The binder covered a surface formed mostly by loops on its target, a DUF2703 domain-containing protein, where aromatic, proline and cysteine side chains lay beside exposed backbone.

Target sequence: MQIRLLIFKGCPSGPKAEQVLKEVLEEEGIKDPIEIIDVPDMETAIREHFLGSPTIQINGRDIEESRQHDAPCYGCRIYRTPEGDSGVPPKELIRSAIRKASDGNN

Starting minibinder, 91 residues: SKFTRKLIKEVEKGELDKKQILKKLEKLIKMLKKEGLDIFAKEIRTLLDYVKLEEMTKQILDFIAERLKNLIKFVKVYKKREAKKKKKHHN

The two are predicted to dock like this:
């Protein structure tokens, strides 16, 4: 399972997203490493399909299925959660993407 | 731009509260759109929306300043590339 975390260098949400991602991976028994990728420019954002910092991809697919076809965005990302908007992806979004990847031949 | 450089300094010195930062980011977005730099205006809009969610801690202020410094850098690169496209098209 390929796990990628794409961030701006120094993004305050980056370390928080990494921690949340690590927690979900441990809870799901996933031992595959997290590949952390700095996105330094628009060219990289386009090439990697960056949807803002932080972006998490499982097997090349964004964890937020509804945004899978959005244009790349060299900017900050906000996730909508039951508790409100956040710069950090919620555990359930990550968990759902991991489980979908485990069930499929992605 | 001189507006953006001044904003960076104000942010780094902690001279602005959250409302002032949001207001200046909104002005910057309008200036970028007026110059035909919509791609960069979109980037700053995402920064503004993120800043709305945060307290203006040292870490957040440093992040804002870094994003604005990158804006200056990449606007220069973008304008240089657009000038080369015009010369290459005429050649």
């Amino acid at each position: 399972m390929q796990i990628r975390l794409l961030i701006f260098k120094g993004c305050p949400s980056g370390p928080k997203a990494e921690q949340v991602l690590k927690e979900v991976l441990e809870e799901e028994g996933i031992k595959d490493p997290i590949e952390i990728i700095d996105v330094p420019d628009m060219e990289t954002a386009i090439r990697e399909h960056f949807l803002g910092s932080p972006t998490i991809q499982i097997n090349g697919r964004d964890i937020e299925e509804s945004r899978q076809h959005d244009a790349p965005c060299y900017g900050c990302r906000i996730y909508r959660t039951p508790e409100g908007d956040s710069g950090v992806p919620p555990k359930e979004l990550i968990r759902s993407a991991i489980r979908k990847a485990s069930d499929g031949n992605n | 731009s001189k507006f953006t450089r001044k904003l960076i300094k104000e942010v780094e010195k902690g001279e602005l509260d959250k409302k002032q930062i949001l207001k200046k980011l909104e002005k910057l977005i309008k200036m970028l759109k007026k110059e035909g730099l919509d791609i960069f205006a979109k980037e700053i809009r995402t920064l503004l929306d993120y800043v709305k969610l945060e307290e203006m801690t040292k870490q957040i202020l440093d992040f804002i300043a870094e994003r604005l410094k990158n804006l200056i850098k990449f606007v220069k690169v973008y304008k240089k590339r657009e000038a080369k496209k015009k010369k290459k098209h005429h050649n």

The binder's third helix ran from target M42 along Y74, G75 and C76 to I78, D85 and S86. Its fourth helix covered target F8, C11 and P12 and reached D41 and Y74. All structures and effects on binding were computed rather than measured. Each variant was built on and compared with the baseline, the best design so far.

## Variant 1

I39V+E43L+L47F sharply lowered predicted affinity. The shorter V39 only grazed target M42, which isoleucine had packed against, while L43 and F47 kept their predecessors' contacts with target Y74 and C76. Thinner coverage of the methionine may have contributed.

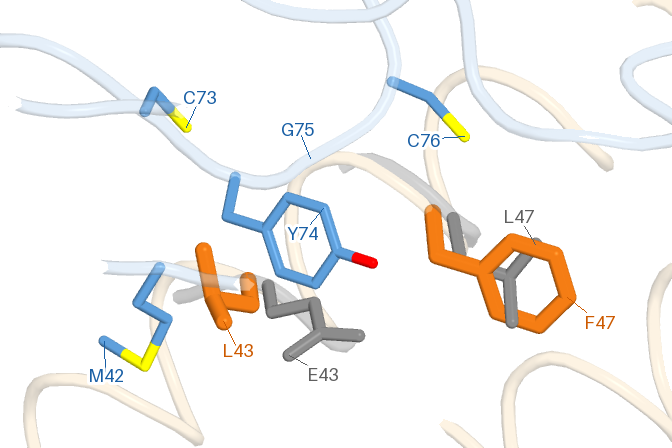
E43L and L47F near target M42, Y74 and C76, with old side chains gray, new ones orange and target residues blue. In every panel, a dashed line is a polar contact in that particular model; a bond that most other predictions lack is treated as absent in the text.

## Variant 2

With L47I+F74I, the modelled interface bound worse. I47 still met target C76, and binder N70 gained packing and a hydrogen bond with target Y74. Binder I74 kept that tyrosine but no longer reached target D41, a possible cost of losing the ring.

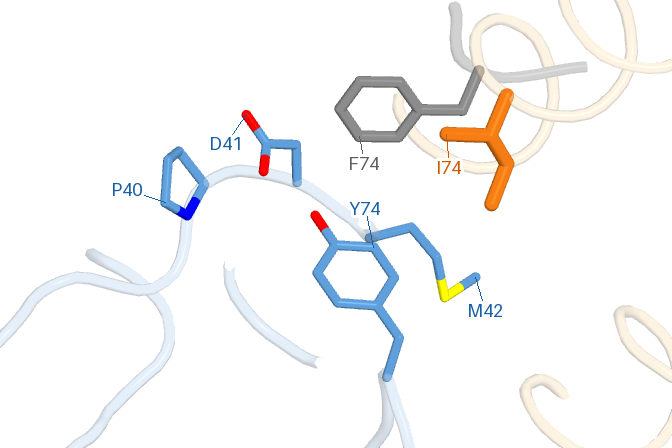
Binder F74I beside target D41, M42 and Y74.

## Variant 3

Per the model, D49V+Y50W+F74L probably lowered affinity greatly. Binder Y50 had hydrogen-bonded to target S13, and binder F74 had rested on target D41 and Y74. The variant could not be placed reliably, leaving the cause unresolved.

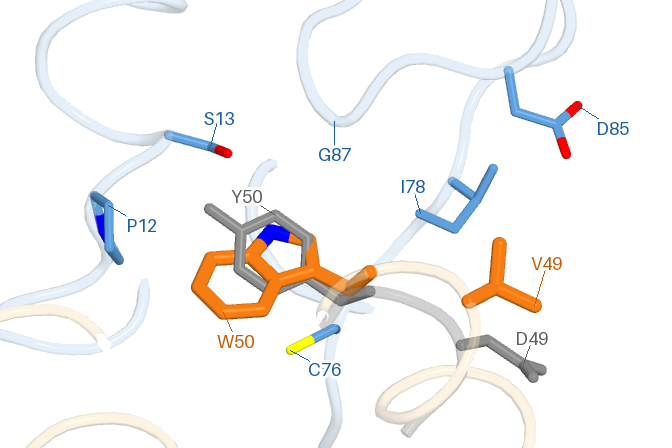
Y50W and D49V with target S13, C76 and I78.

## Variant 4

E43S+L47F+F63L was expected to bind far less tightly than the baseline. L63 lost the ring's contacts with target C11 and C76, F47 hardly reached C76, and binder Y50 lost its bond to target S13. A new hydrogen bond from S43 to the target Y74 backbone apparently could not compensate.

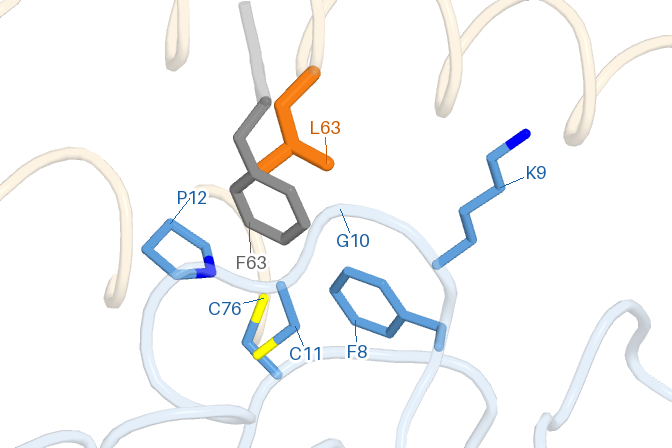
F63L against target F8, C11, P12 and C76.

## Variant 5

For E43Q+Y50F+R67Y, computed affinity declined steeply. F50 and Y67 spread over more of the target, but the hydrogen bonds from those positions to target S13 and Y74 disappeared. Binder T46 and Q59 also lost target G75 and P12, respectively, suggesting a disturbed fit.

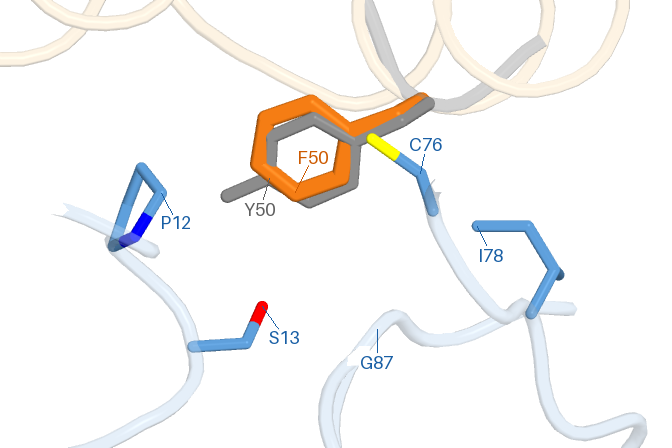
Y50F among target P12, S13, C76 and I78.

## Variant 6

The predicted grip of D49E+F63I loosened. Position 49 stayed marginal, whereas I63 gained target G10 and gave up C11 and C76. A branched aliphatic side chain seemed unable to span both target loops as the ring had.

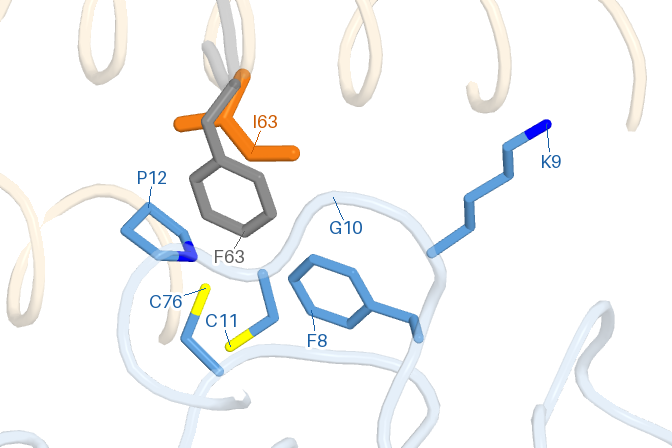
F63I facing target F8, G10, C11, P12 and C76.

## Variant 7

E43I+T46F+L53Y cut predicted affinity severely. T46 had hydrogen-bonded to the backbone of target C76, which a phenylalanine side chain cannot do. With no dependable structure for the new complex, however, no single edit could be blamed.

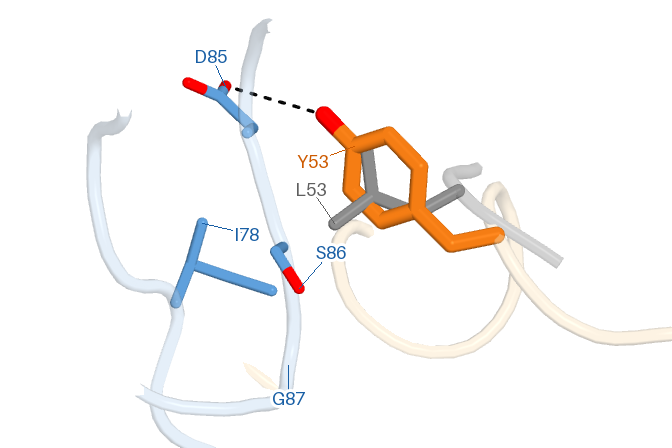
L53Y near target I78, D85 and S86.

## Variant 8

With K42R+E43I+F74E, the modelled interface bound better, and all three edits entered the baseline. R42 settled against target C73, which lysine had only brushed, and I43 kept the contact with target Y74. Binder E74 retained target D41 and Y74 while adding packing and a backbone hydrogen bond at target M42. Glutamate can accept a bond from a backbone amide, a plausible but unisolated source of the gain.

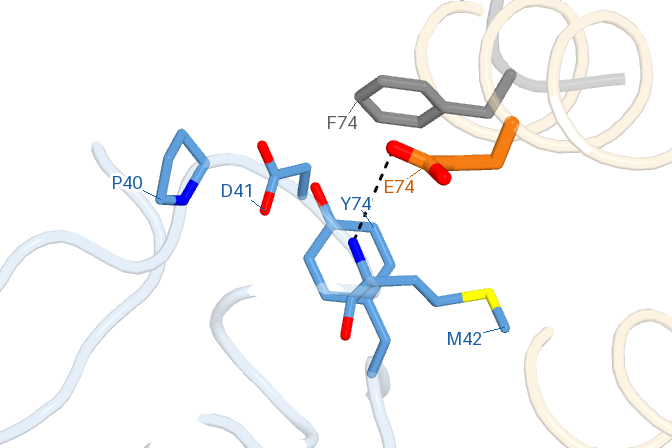
Binder F74E beside target D41, M42 and Y74.

## Variant 9

According to the model, T46A+D49E+R67Y probably weakened binding greatly. Lacking a hydroxyl, A46 lost the hydrogen bond to the target C76 backbone, along with most of its packing. Y67 bonded to that backbone instead, apparently an inadequate substitute, and binder R42 left target C73.

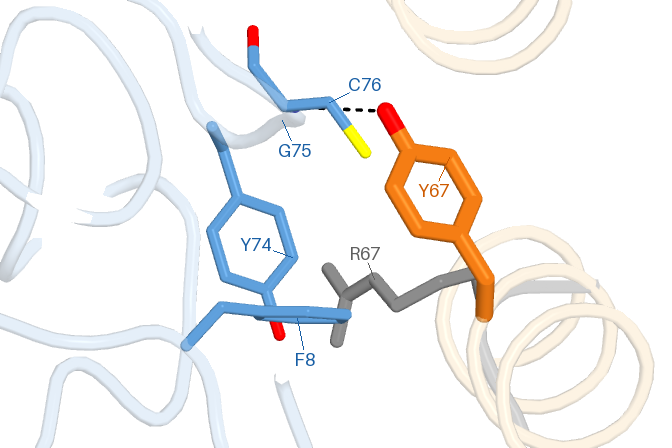
R67Y alongside target F8, Y74, G75 and C76.

## Variant 10

R42W+L53R+R67V was predicted to bind much less tightly than the baseline. The replaced side chains had touched target C73, the I78 patch and F8, respectively. No trustworthy binding arrangement emerged, so new contacts could not explain the loss.

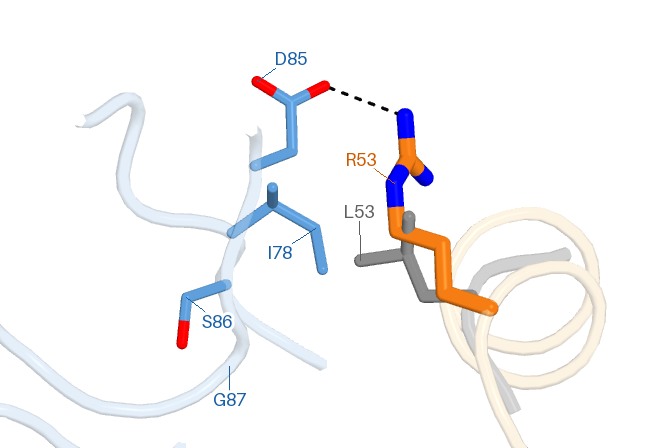
L53R with target I78, D85 and S86.

## Variant 11

For L47W+D49Q+F63Y, computed affinity fell sharply. W47 pressed on target C76 and Y63 added target G10, while Q49 made no lasting contact and binder Y50 lost its bond to target S13. Tryptophan may have been too bulky, though the contacts did not establish this.

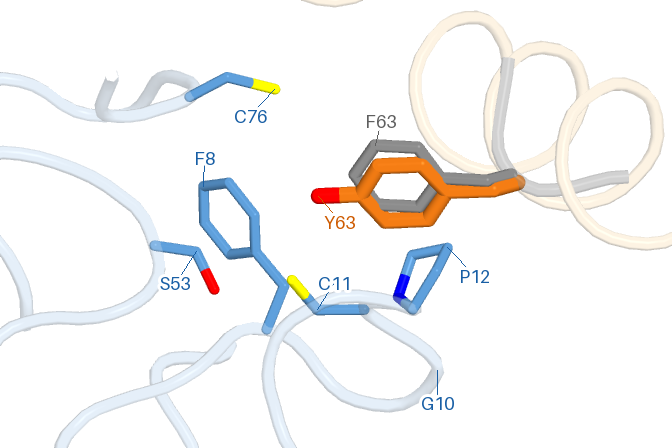
F63Y against target F8, G10, C11, P12 and C76.

## Variant 12

The predicted grip of R42A+F63Y tightened, and this variant became the baseline. A42 gave up target C73, while Y63 kept all the phenylalanine's contacts and added target G10. Neither edit was tested alone. Binder Y50 again lost its bond to target S13, so that loss by itself was unlikely to explain variant 11.

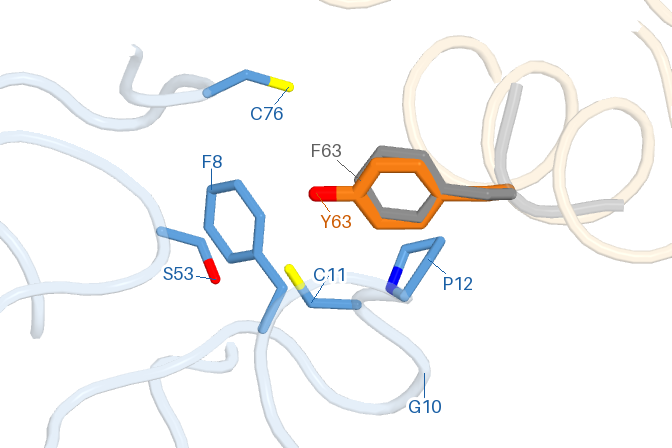
F63Y amid target F8, G10, C11, P12 and C76.

## Variant 13

Q59E+N70V+L71W lowered predicted affinity. E59 stayed on target P12, V70 met target Y74, and W71 reached target F8 and Y74, hydrogen-bonding to the latter's backbone. These added contacts did not account for the decline.

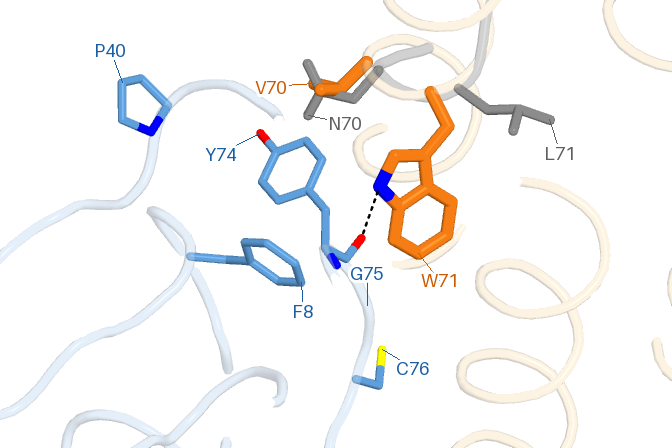
L71W and N70V near target F8, P40 and Y74.

## Variant 14

With D49M+I60L, the modelled interface bound about as well, and the baseline was retained. M49 remained peripheral and L60 eased away from target P12, while binder Y50 regained hydrogen bonding to target S13. These changes may have offset each other.

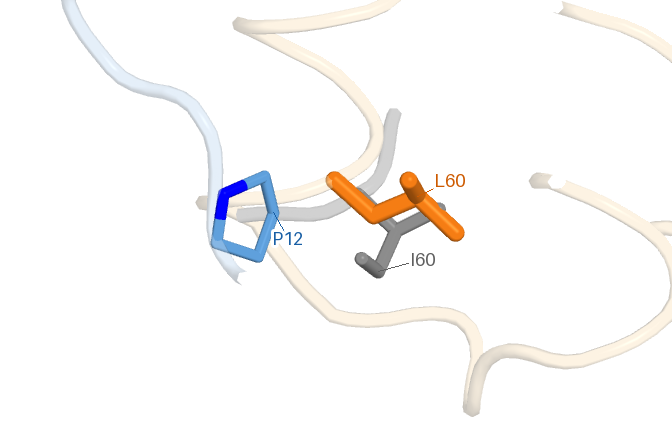
I60L next to target P12.

## Variant 15

Per the model, Q59E+L71W probably reduced affinity. E59 still touched target P12, W71 found no stable contact, and binder L47 lost target C76. Together with variant 13, this implicated the new charge, the tryptophan or both.

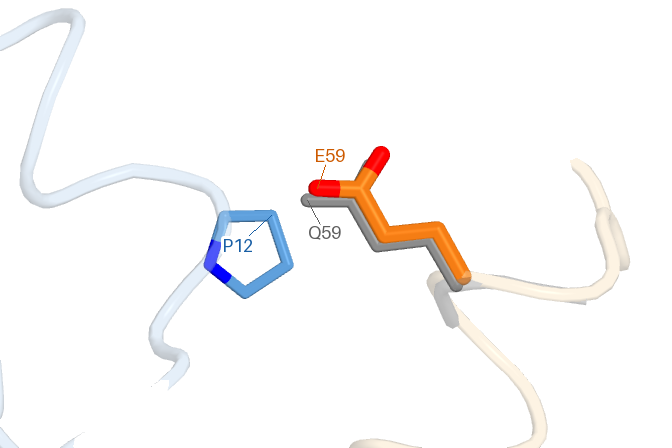
Q59E next to target P12.

## Variant 16

L53E+I60V+E74D was expected to bind far more weakly than the baseline. E53 put a negative charge near target D85, probably causing repulsion. The shorter V60 scarcely reached target P12, and binder D74, one methylene short of glutamate, lost target D41 and M42, including the backbone hydrogen bond.

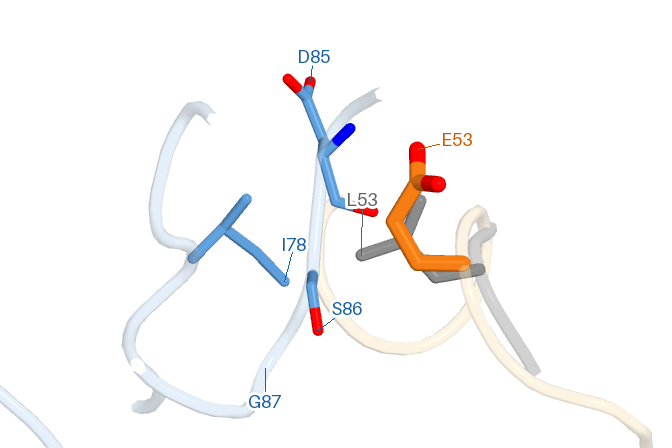
L53E beside target I78, D85 and S86.

## Variant 17

For L53I+E74Q, computed affinity held roughly steady, and the baseline stood. I53 covered the same target residues as leucine, and Q74 preserved the packing and the backbone bond to target M42. Reach and hydrogen bonding therefore seemed more important than charge at binder position 74.

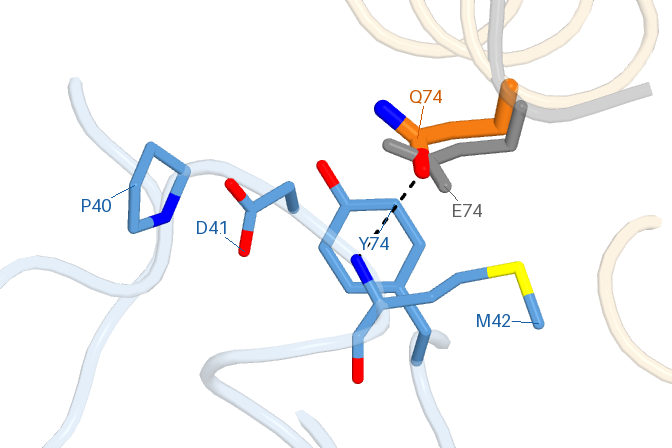
Binder E74Q near target D41, M42 and Y74.

## Variant 18

The predicted grip of D49W+Y63T loosened drastically. W49 merely skimmed target I78 despite its size. Of the tyrosine's partners, T63 kept only target P12, and binder T46 and L47 also lost packing, consistent with a central role for the ring.

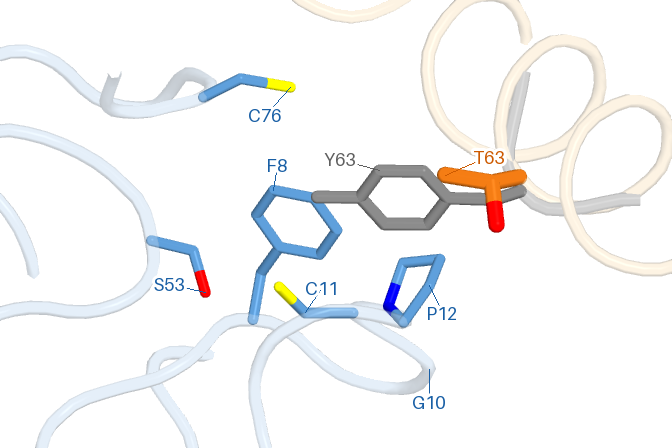
Y63T facing target F8, G10, C11, P12 and C76.

## Final design and target preferences

The best design was variant 12, carrying K42A+E43I+F63Y+F74E relative to the start. It was predicted to bind far better than the starting design, with a confidently modelled interface.

Final sequence: SKFTRKLIKEVEKGELDKKQILKKLEKLIKMLKKEGLDIFAAIIRTLLDYVKLEEMTKQILDYIAERLKNLIKEVKVYKKREAKKKKKHHN

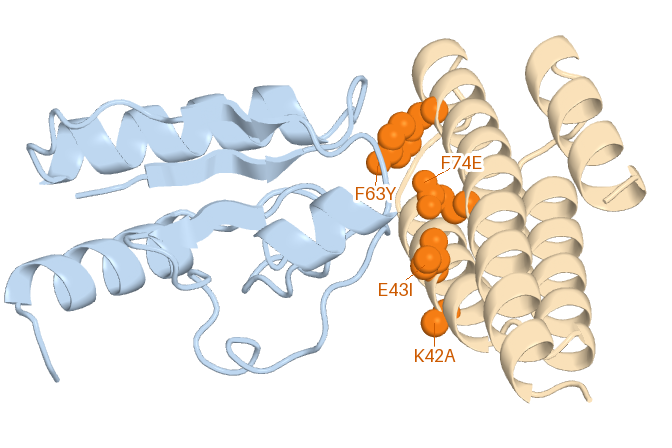
The final complex, with the target pale blue, the binder pale orange and side chains that differ from the start as orange spheres.

Because edits always came in groups, preferences at single positions remained inferences. The predictions favored an aromatic ring at binder position 63, spanning target F8, C11, P12 and C76, and threonine at 46, bonded to the target C76 backbone. At the ends of the interface, they favored glutamate or glutamine at binder 74, long enough to reach the target M42 backbone, and leucine or isoleucine at binder 53, against target I78, D85 and S86. Binder I39, F40, I43, L47, Y50, Q59, I60 and R67 completed the interface, whereas positions 42 and 49 needed no firm contact.

The predictions disfavored combinations that removed the ring at binder 63, shortened 39 or 74, replaced T46, L47, Y50 or R67, paired Q59E with L71W, or placed an acid at 53 beside target D85. Overall, they favored side chains matched in reach to the target's loops over added bulk.